The target was a DUF6794 domain-containing protein from Pseudomonas.

Target sequence: MQDPAIPDTERWPTTVEAAVEQLLAMLSEESKSTVREMPEEELIHCHYGLGMAIRNEFGLWKGNEKLLKAACPAGGHPDDASMAIIRALWVWLRSKQVIEGVYQTLH

Starting minibinder sequence: SSLIESFEEVKDGYKKGLGIGYEKFMERAREEVETDPKTKEKLRKAVEEEAEKTDDRIVFYYLGEVKEILN

In silico complex, binder last:
Amino acid sequence: MQDPAIPDTERWPTTVEAAVEQLLAMLSEESKSTVREMPEEELIHCHYGLGMAIRNEFGLWKGNEKLLKAACPAGGHPDDASMAIIRALWVWLRSKQVIEGVYQTLH
Amino acid sequence: SSLIESFEEVKDGYKKGLGIGYEKFMERAREEVETDPKTKEKLRKAVEEEAEKTDDRIVFYYLGEVKEILN
Repeated sequence: MQDPAIPDTERWPTTVEAAVEQLLAMLSEESKSTVREMPEEELIHCHYGLGMAIRNEFGLWKGNEKLLKAACPAGGHPDDASMAIIRALWVWLRSKQVIEGVYQTLH
Repeated sequence: SSLIESFEEVKDGYKKGLGIGYEKFMERAREEVETDPKTKEKLRKAVEEEAEKTDDRIVFYYLGEVKEILN
């Protein structure tokens, strides 16, 4: 049974896009670099690392149902929600890397 | 390798966002902490030292899980 702390809910993202934005602000460059360089099939290795942080920081065990629904529209477990958020972060990081690569190639 | 070495290896993975070895470490730690008071105290000190110096949110959550088995 979850017992959410009301002050904590002021900072919880309620969309996947907001969760990714908060992760980008919170994560070390080392963590971002690691995730960016991972092939998609290896993202499961973040389940206990980054995934644990997402589930706890964003209140997925403590009643952030809006984020759960946003990440898992068909209904889902906090584990599934955190993996969807990690994949969205991964997509974002790689799209920035591709943009930077194209820029340097043109120069 | 010692339990403390394993603790540090998992911590280093958490700094990268990875949780490789976490489940195996936690299973081992629960057993050794229950049966060896010296190992329990060494692990508690390692957790406390890292908690004082880490500014990494991912590592913070790892330390919280380890603290739970020390209580």

Every structure and outcome described here came from prediction, and none was measured.

The first candidate carried Y14W, in the binder's first helix. Tyr14 lay against the target's Tyr48, Gly49 and Met52 and made a hydrogen bond to the backbone of Tyr48. Computed binding went down sharply, and the starting design remained the current lead. The variant could not be placed reliably on the target. Tryptophan's fused rings may have been too bulky for a position so close to the target's helix.

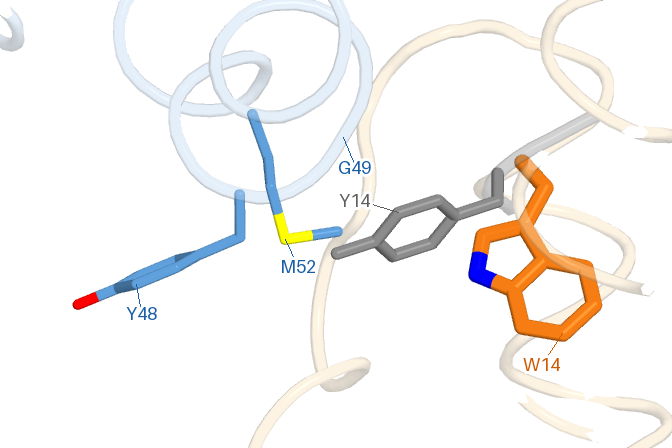
Y14W beside target Tyr48, Gly49 and Met52, with the old side chain in gray, the new one in orange and target residues in blue. Here and below, any dashes link polar atoms that lie close in one sampled model; the text counts only contacts that most of the models share.

K16Y changed a lysine at the end of the same helix, where it rested on the target's Glu30 and Thr34. The substitution was predicted to diminish binding greatly, and no dependable arrangement of the complex emerged. Lysine offers a flexible chain and a positive charge near the acidic Glu30, and a rigid, neutral ring probably suited that surface less well.

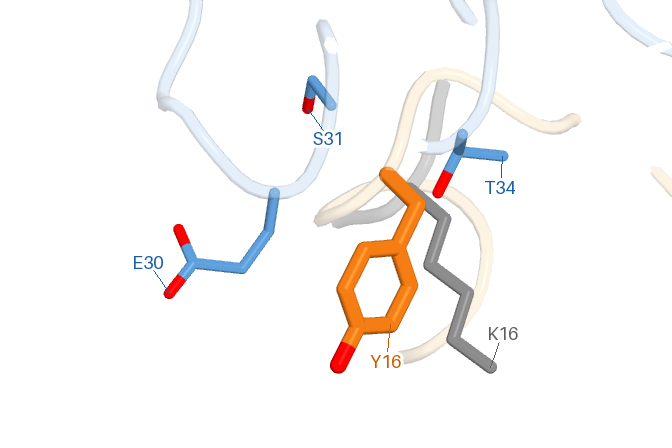
K16Y with Glu30, Ser31 and Thr34 of the target.

In the loop after the first helix, I20Q replaced an isoleucine that touched the target's His45. The modelled interface deteriorated severely, leaving the glutamine's contacts uncertain. A branched hydrocarbon can cover a histidine ring without needing hydrogen-bond partners, so the more polar, mobile glutamine may have made a poorer cover.

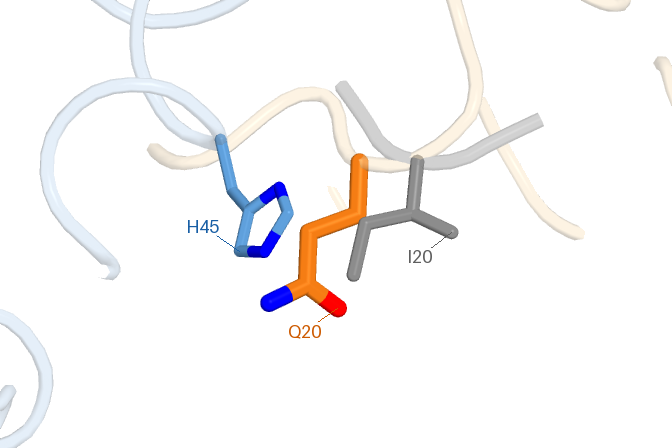
I20Q next to the target's His45.

The next candidate, K15H, altered a first-helix residue whose backbone made a hydrogen bond to the target's Ser31. Computed binding fell far below that of the current lead, with no trustworthy placement of the binder. Histidine has the same backbone groups, so that bond alone did not explain the result. The loss of positive charge or a shift in the end of the helix may have mattered.

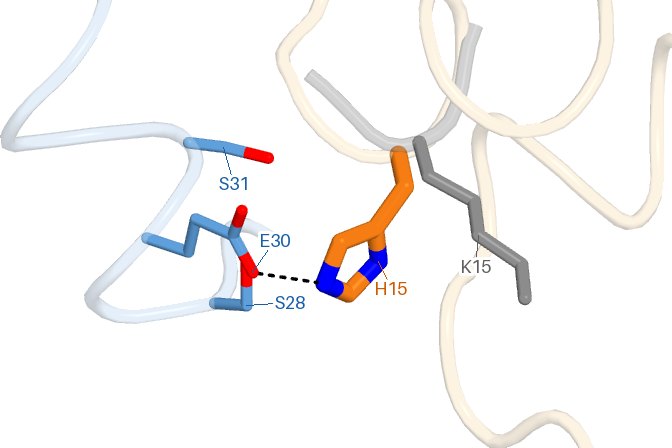
K15H near target residues Ser28, Glu30 and Ser31.

Y22W enlarged an aromatic residue in the binder's second helix that sat against the target's Tyr48 and Met52. This was predicted to diminish binding by a wide margin, and the new contacts could not be assigned. Aromatic character alone was apparently insufficient, which suggested that the site was sensitive to the size and shape of the ring.

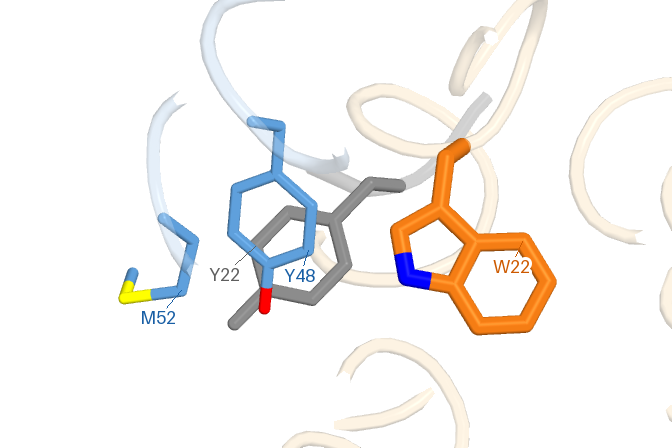
Y22W alongside the target's Tyr48 and Met52.

In the fourth helix, I58H exchanged an isoleucine nestled among the target's Leu27, Gly49 and Leu50. The modelled interface deteriorated markedly, and the binder's position became uncertain. This patch of the target was nonpolar, and a histidine buried there would probably have lost its hydrogen bonds to water without finding replacements.

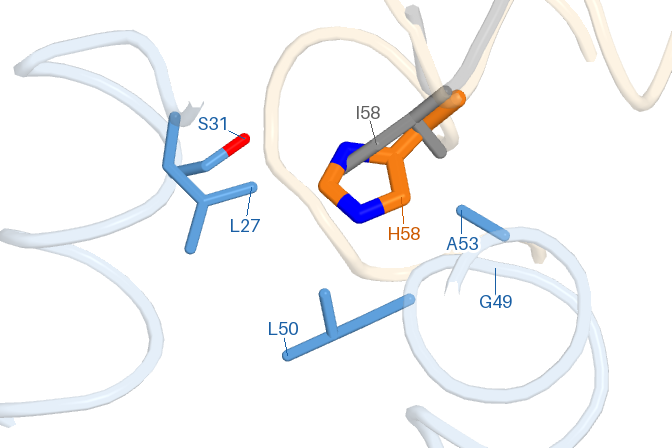
I58H superimposed on the current lead's pose, with target Leu27, Ser31, Gly49, Leu50 and Ala53.

E23D shortened a second-helix glutamate that both leaned on the target's Tyr48 and made a hydrogen bond to it. Computed binding went down steeply, with no well-defined complex to inspect. Because aspartate keeps the negative charge, reach was the likelier problem: a chain shorter by one methylene group might neither meet the tyrosine's hydroxyl nor lie along its ring.

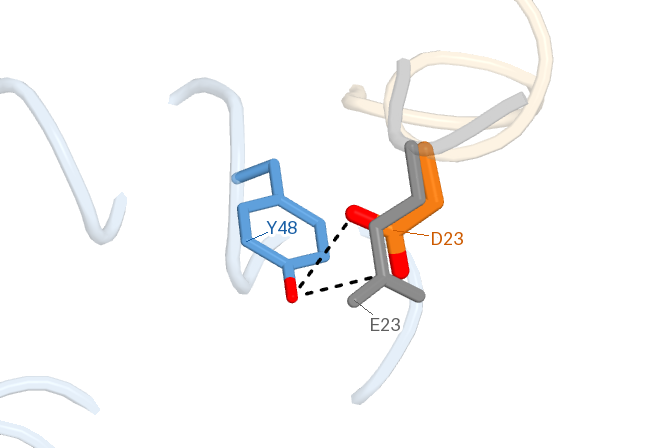
E23D and the target's Tyr48.

Y62M replaced a fourth-helix tyrosine that only grazed the target's Met52. The prediction was for greatly diminished binding, and it did not settle where the binder sat. So slight a contact could hardly account for the loss. Tyr62 may instead have supported the binder's own fold or the side chains around it.

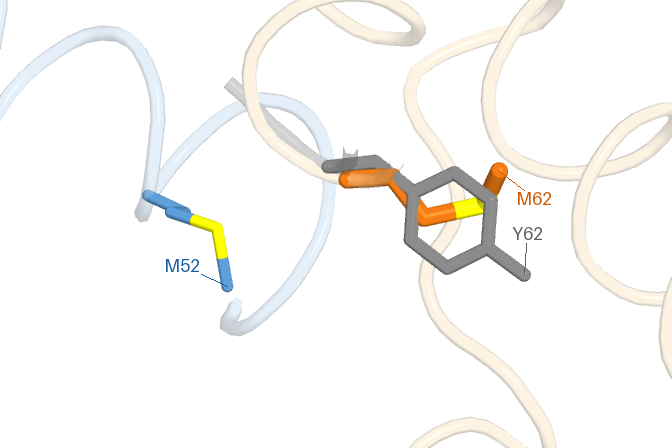
Y62M near Met52 of the target.

With K16S, a serine took the place of the lysine that lay across the target's Glu30 and Thr34. The modelled interface deteriorated badly, and no contacts could be read with confidence. A small side chain had now fared as poorly as the large tyrosine, pointing to the loss of lysine's charge or flexible reach more than to crowding alone.

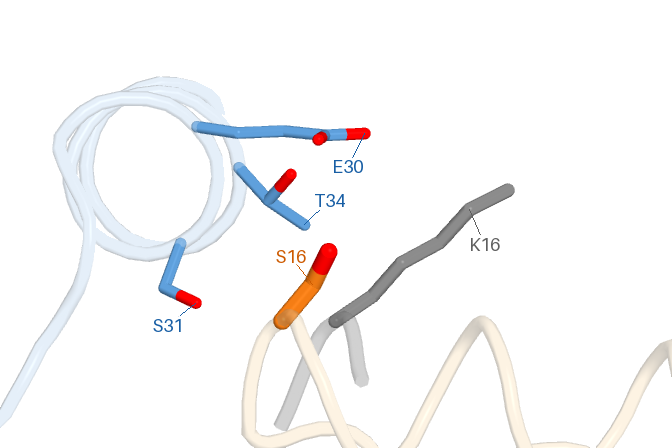
K16S beside target Glu30, Ser31 and Thr34.

Y22D put an aspartate where the binder's tyrosine had met the target's Tyr48 and Met52. Computed binding dropped heavily, and the bound arrangement was unresolved. A short, charged side chain offers little surface to an aromatic ring or a methionine and is costly to remove from water. Both effects plausibly contributed.

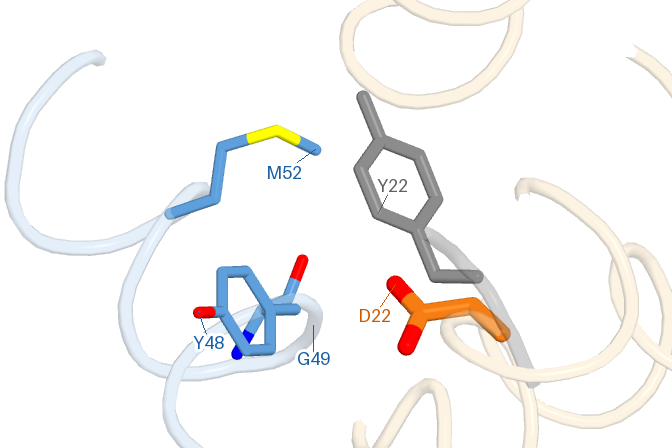
Y22D with the target's Tyr48 and Met52.

K16L placed a branched hydrocarbon at the binder position that touched the target's Glu30 and Thr34. It was predicted to diminish binding, though less drastically than tyrosine or serine had, and the starting design was still the current lead. Leu16 kept the contact with Thr34 but lost the one with Glu30. Leucine could apparently stand in for lysine's nonpolar stem, but not for its charged tip.

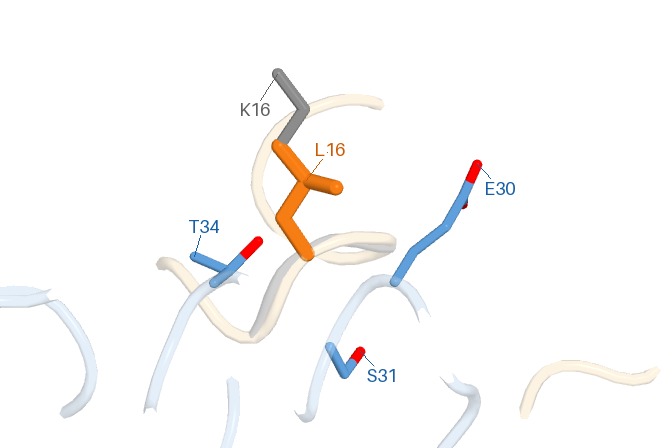
K16L shown with Glu30, Ser31 and Thr34 of the target.

G17K added a long side chain to the binder's loop, at a glycine whose backbone was hydrogen-bonded to the backbone of the target's Leu50. The modelled interface deteriorated greatly, and the binder had no reliable position. Such a bond draws two main chains close together. Glycine probably allowed that approach through its small size and its ability to adopt backbone angles that strain other residues.

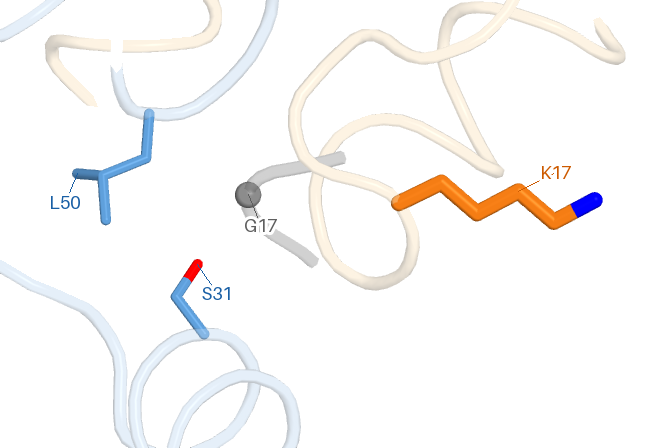
G17K overlaid on the current lead's pose, next to target Ser31 and Leu50.

E34K reversed the charge of the binder's Glu34, a second-helix residue with no persistent contact with the target. Computed binding went up, and this candidate became the current lead. Lys34 made no lasting contact either, so the interface offered no direct explanation. A more favorable long-range attraction to acidic parts of the target was one possibility, and a better balance of charges within the binder's glutamate-rich helix was another.

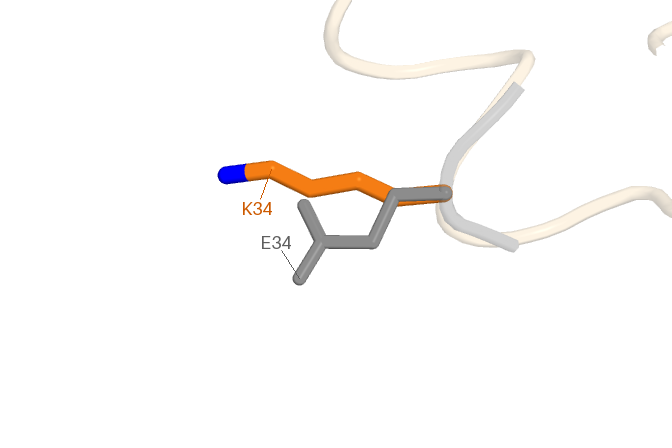
E34K on the binder, with no target residue near enough to be drawn.

K16L was then made in the design carrying Lys34, again replacing the lysine that rested on the target's Glu30 and Thr34. Against the current lead, computed binding went down a long way, and Lys16 was retained. This time the leucine's contacts could not be established. The direction agreed with the earlier result and with a role for lysine's charged tip, although the contacts did not reveal why the penalty was larger.

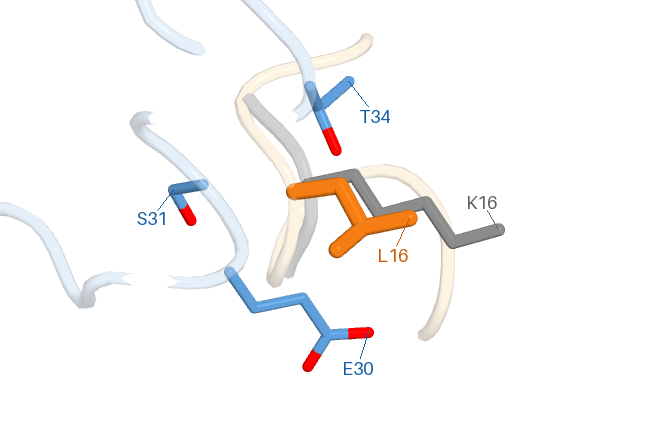
K16L in the E34K background, with target Glu30, Ser31 and Thr34.

R57G removed the side chain of the binder's Arg57, in the fourth helix, which lay against the target's Met26 and formed a salt bridge with the target's Glu57. The substitution was predicted to diminish binding severely, and it yielded no credible bound structure. Glycine could supply neither the ion pair nor the nonpolar contact, and its flexibility may also have loosened the helix bearing the binder's Ile58 and Tyr61.

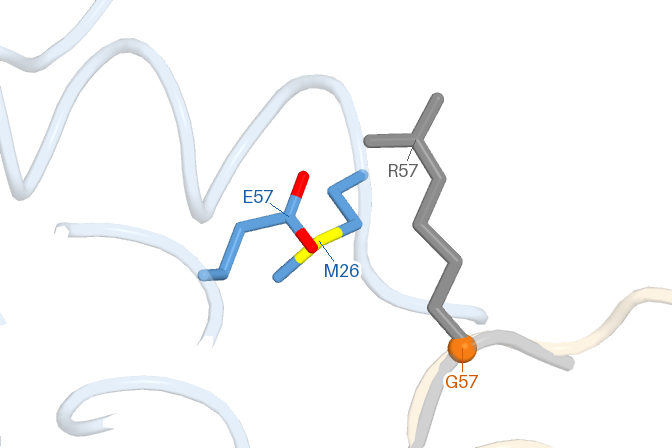
R57G placed on the current lead's pose, with the target's Met26 and Glu57.

Farther along that helix, G64R replaced a glycine that had no regular partner on the target. The modelled interface improved, and the current lead now carried E34K+G64R. Arg64 made a hydrogen bond to the target's Asn56, a residue also touched by the binder's Tyr61. The long side chain probably helped by spanning a gap that glycine could not. Arginine also favors a helix more than glycine does, and the two effects could not be separated.

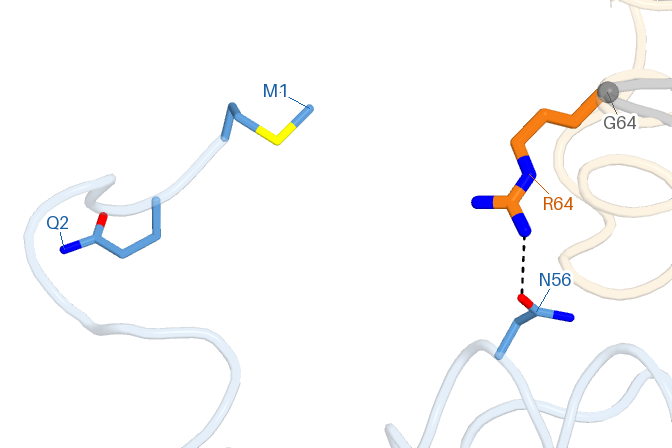
G64R with target residues Met1, Gln2 and Asn56.

Y14M exchanged the first-helix tyrosine that contacted the target's Tyr48, Gly49 and Met52 and was hydrogen-bonded to the Tyr48 backbone. It was predicted to boost binding and joined the other two substitutions in the current lead. Met14 still touched Tyr48 and Gly49, but gave up the hydrogen bond and the Met52 contact. Elsewhere, the backbone of the binder's Gly17 gained a hydrogen bond to target Ser31, binder Ile58 reached target Ala53, and binder Tyr61 lost touch with Met52. A slimmer, more pliable side chain may have let the binder settle more snugly, a reading consistent with the poor showing of the bulkier tryptophan.

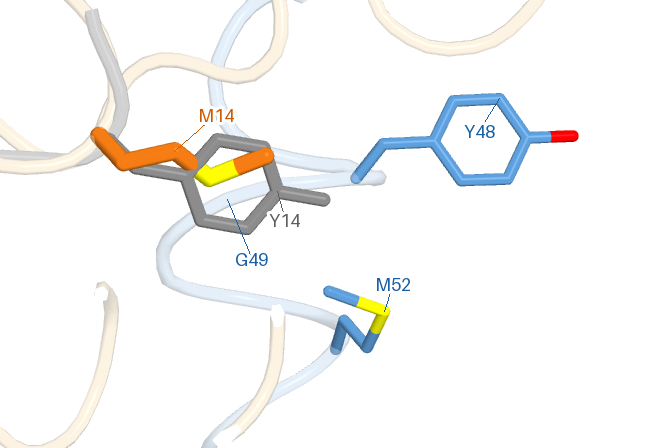
Y14M beside the target's Tyr48, Gly49 and Met52.

Y22A cut back to a methyl group the second-helix tyrosine that lay on the target's Tyr48 and Met52. Computed binding went down sharply, and the current lead stood. Ala22 reached only Tyr48. The target's Met52 also lost its contact with the binder's Glu65, while gaining contacts with Met14 and Tyr61, a rearrangement that evidently did not compensate. Together with the tryptophan and aspartate results, this suggested that tyrosine's single ring filled the space particularly well.

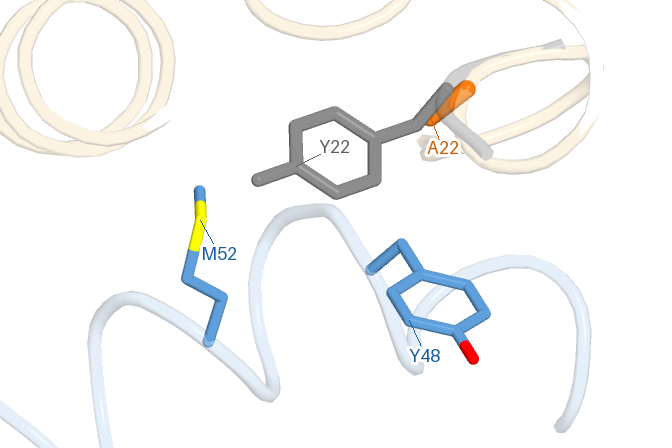
Y22A next to Tyr48 and Met52 of the target.

The best design overall carried Y14M+E34K+G64R. Its computed binding was far above that of the start, and its interface was predicted with confidence.

Final minibinder sequence: SSLIESFEEVKDGMKKGLGIGYEKFMERAREEVKTDPKTKEKLRKAVEEEAEKTDDRIVFYYLREVKEILN

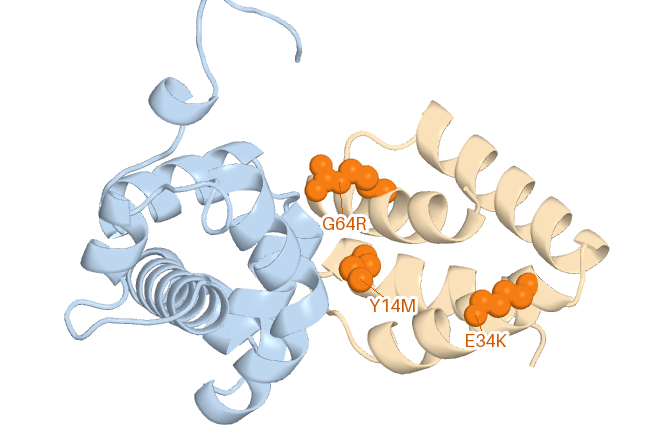
The whole final complex, with the target in pale blue, the binder in pale orange and the side chains that differ from the start as orange spheres.

Taken together, the predictions favored a binder that fitted closely around the target's helical stretch from His45 to Glu57. Around the target's Tyr48, Gly49 and Met52, they preferred a flexible, nonpolar methionine at binder position 14, a tyrosine ring at 22 and the full length of glutamate at 23. In the binder's loop, they favored glycine at 17, for a backbone bond to target Leu50, and hydrophobic isoleucine at 20, against target His45. The binder's Leu18, Gly19, Tyr61 and Glu65 also contributed contacts, but no alternatives were tried there.

On the fourth helix, the preferred pattern was nonpolar Ile58 against the target's Leu27 and Leu50, with Arg57 and Arg64 reaching the target's Glu57 and Asn56, respectively. Lysine was favored at binder position 16, beside target Glu30. Lysines at 15 and 34 and tyrosine at 62 were also preferred, for reasons the contacts left open. The predictions weighed against tryptophan at 14 or 22, a long side chain at 17, polar replacements at the nonpolar contacts, and shortening or neutralizing the side chains that reached the target's Glu30, Tyr48 and Glu57 from binder positions 16, 22, 23 and 57.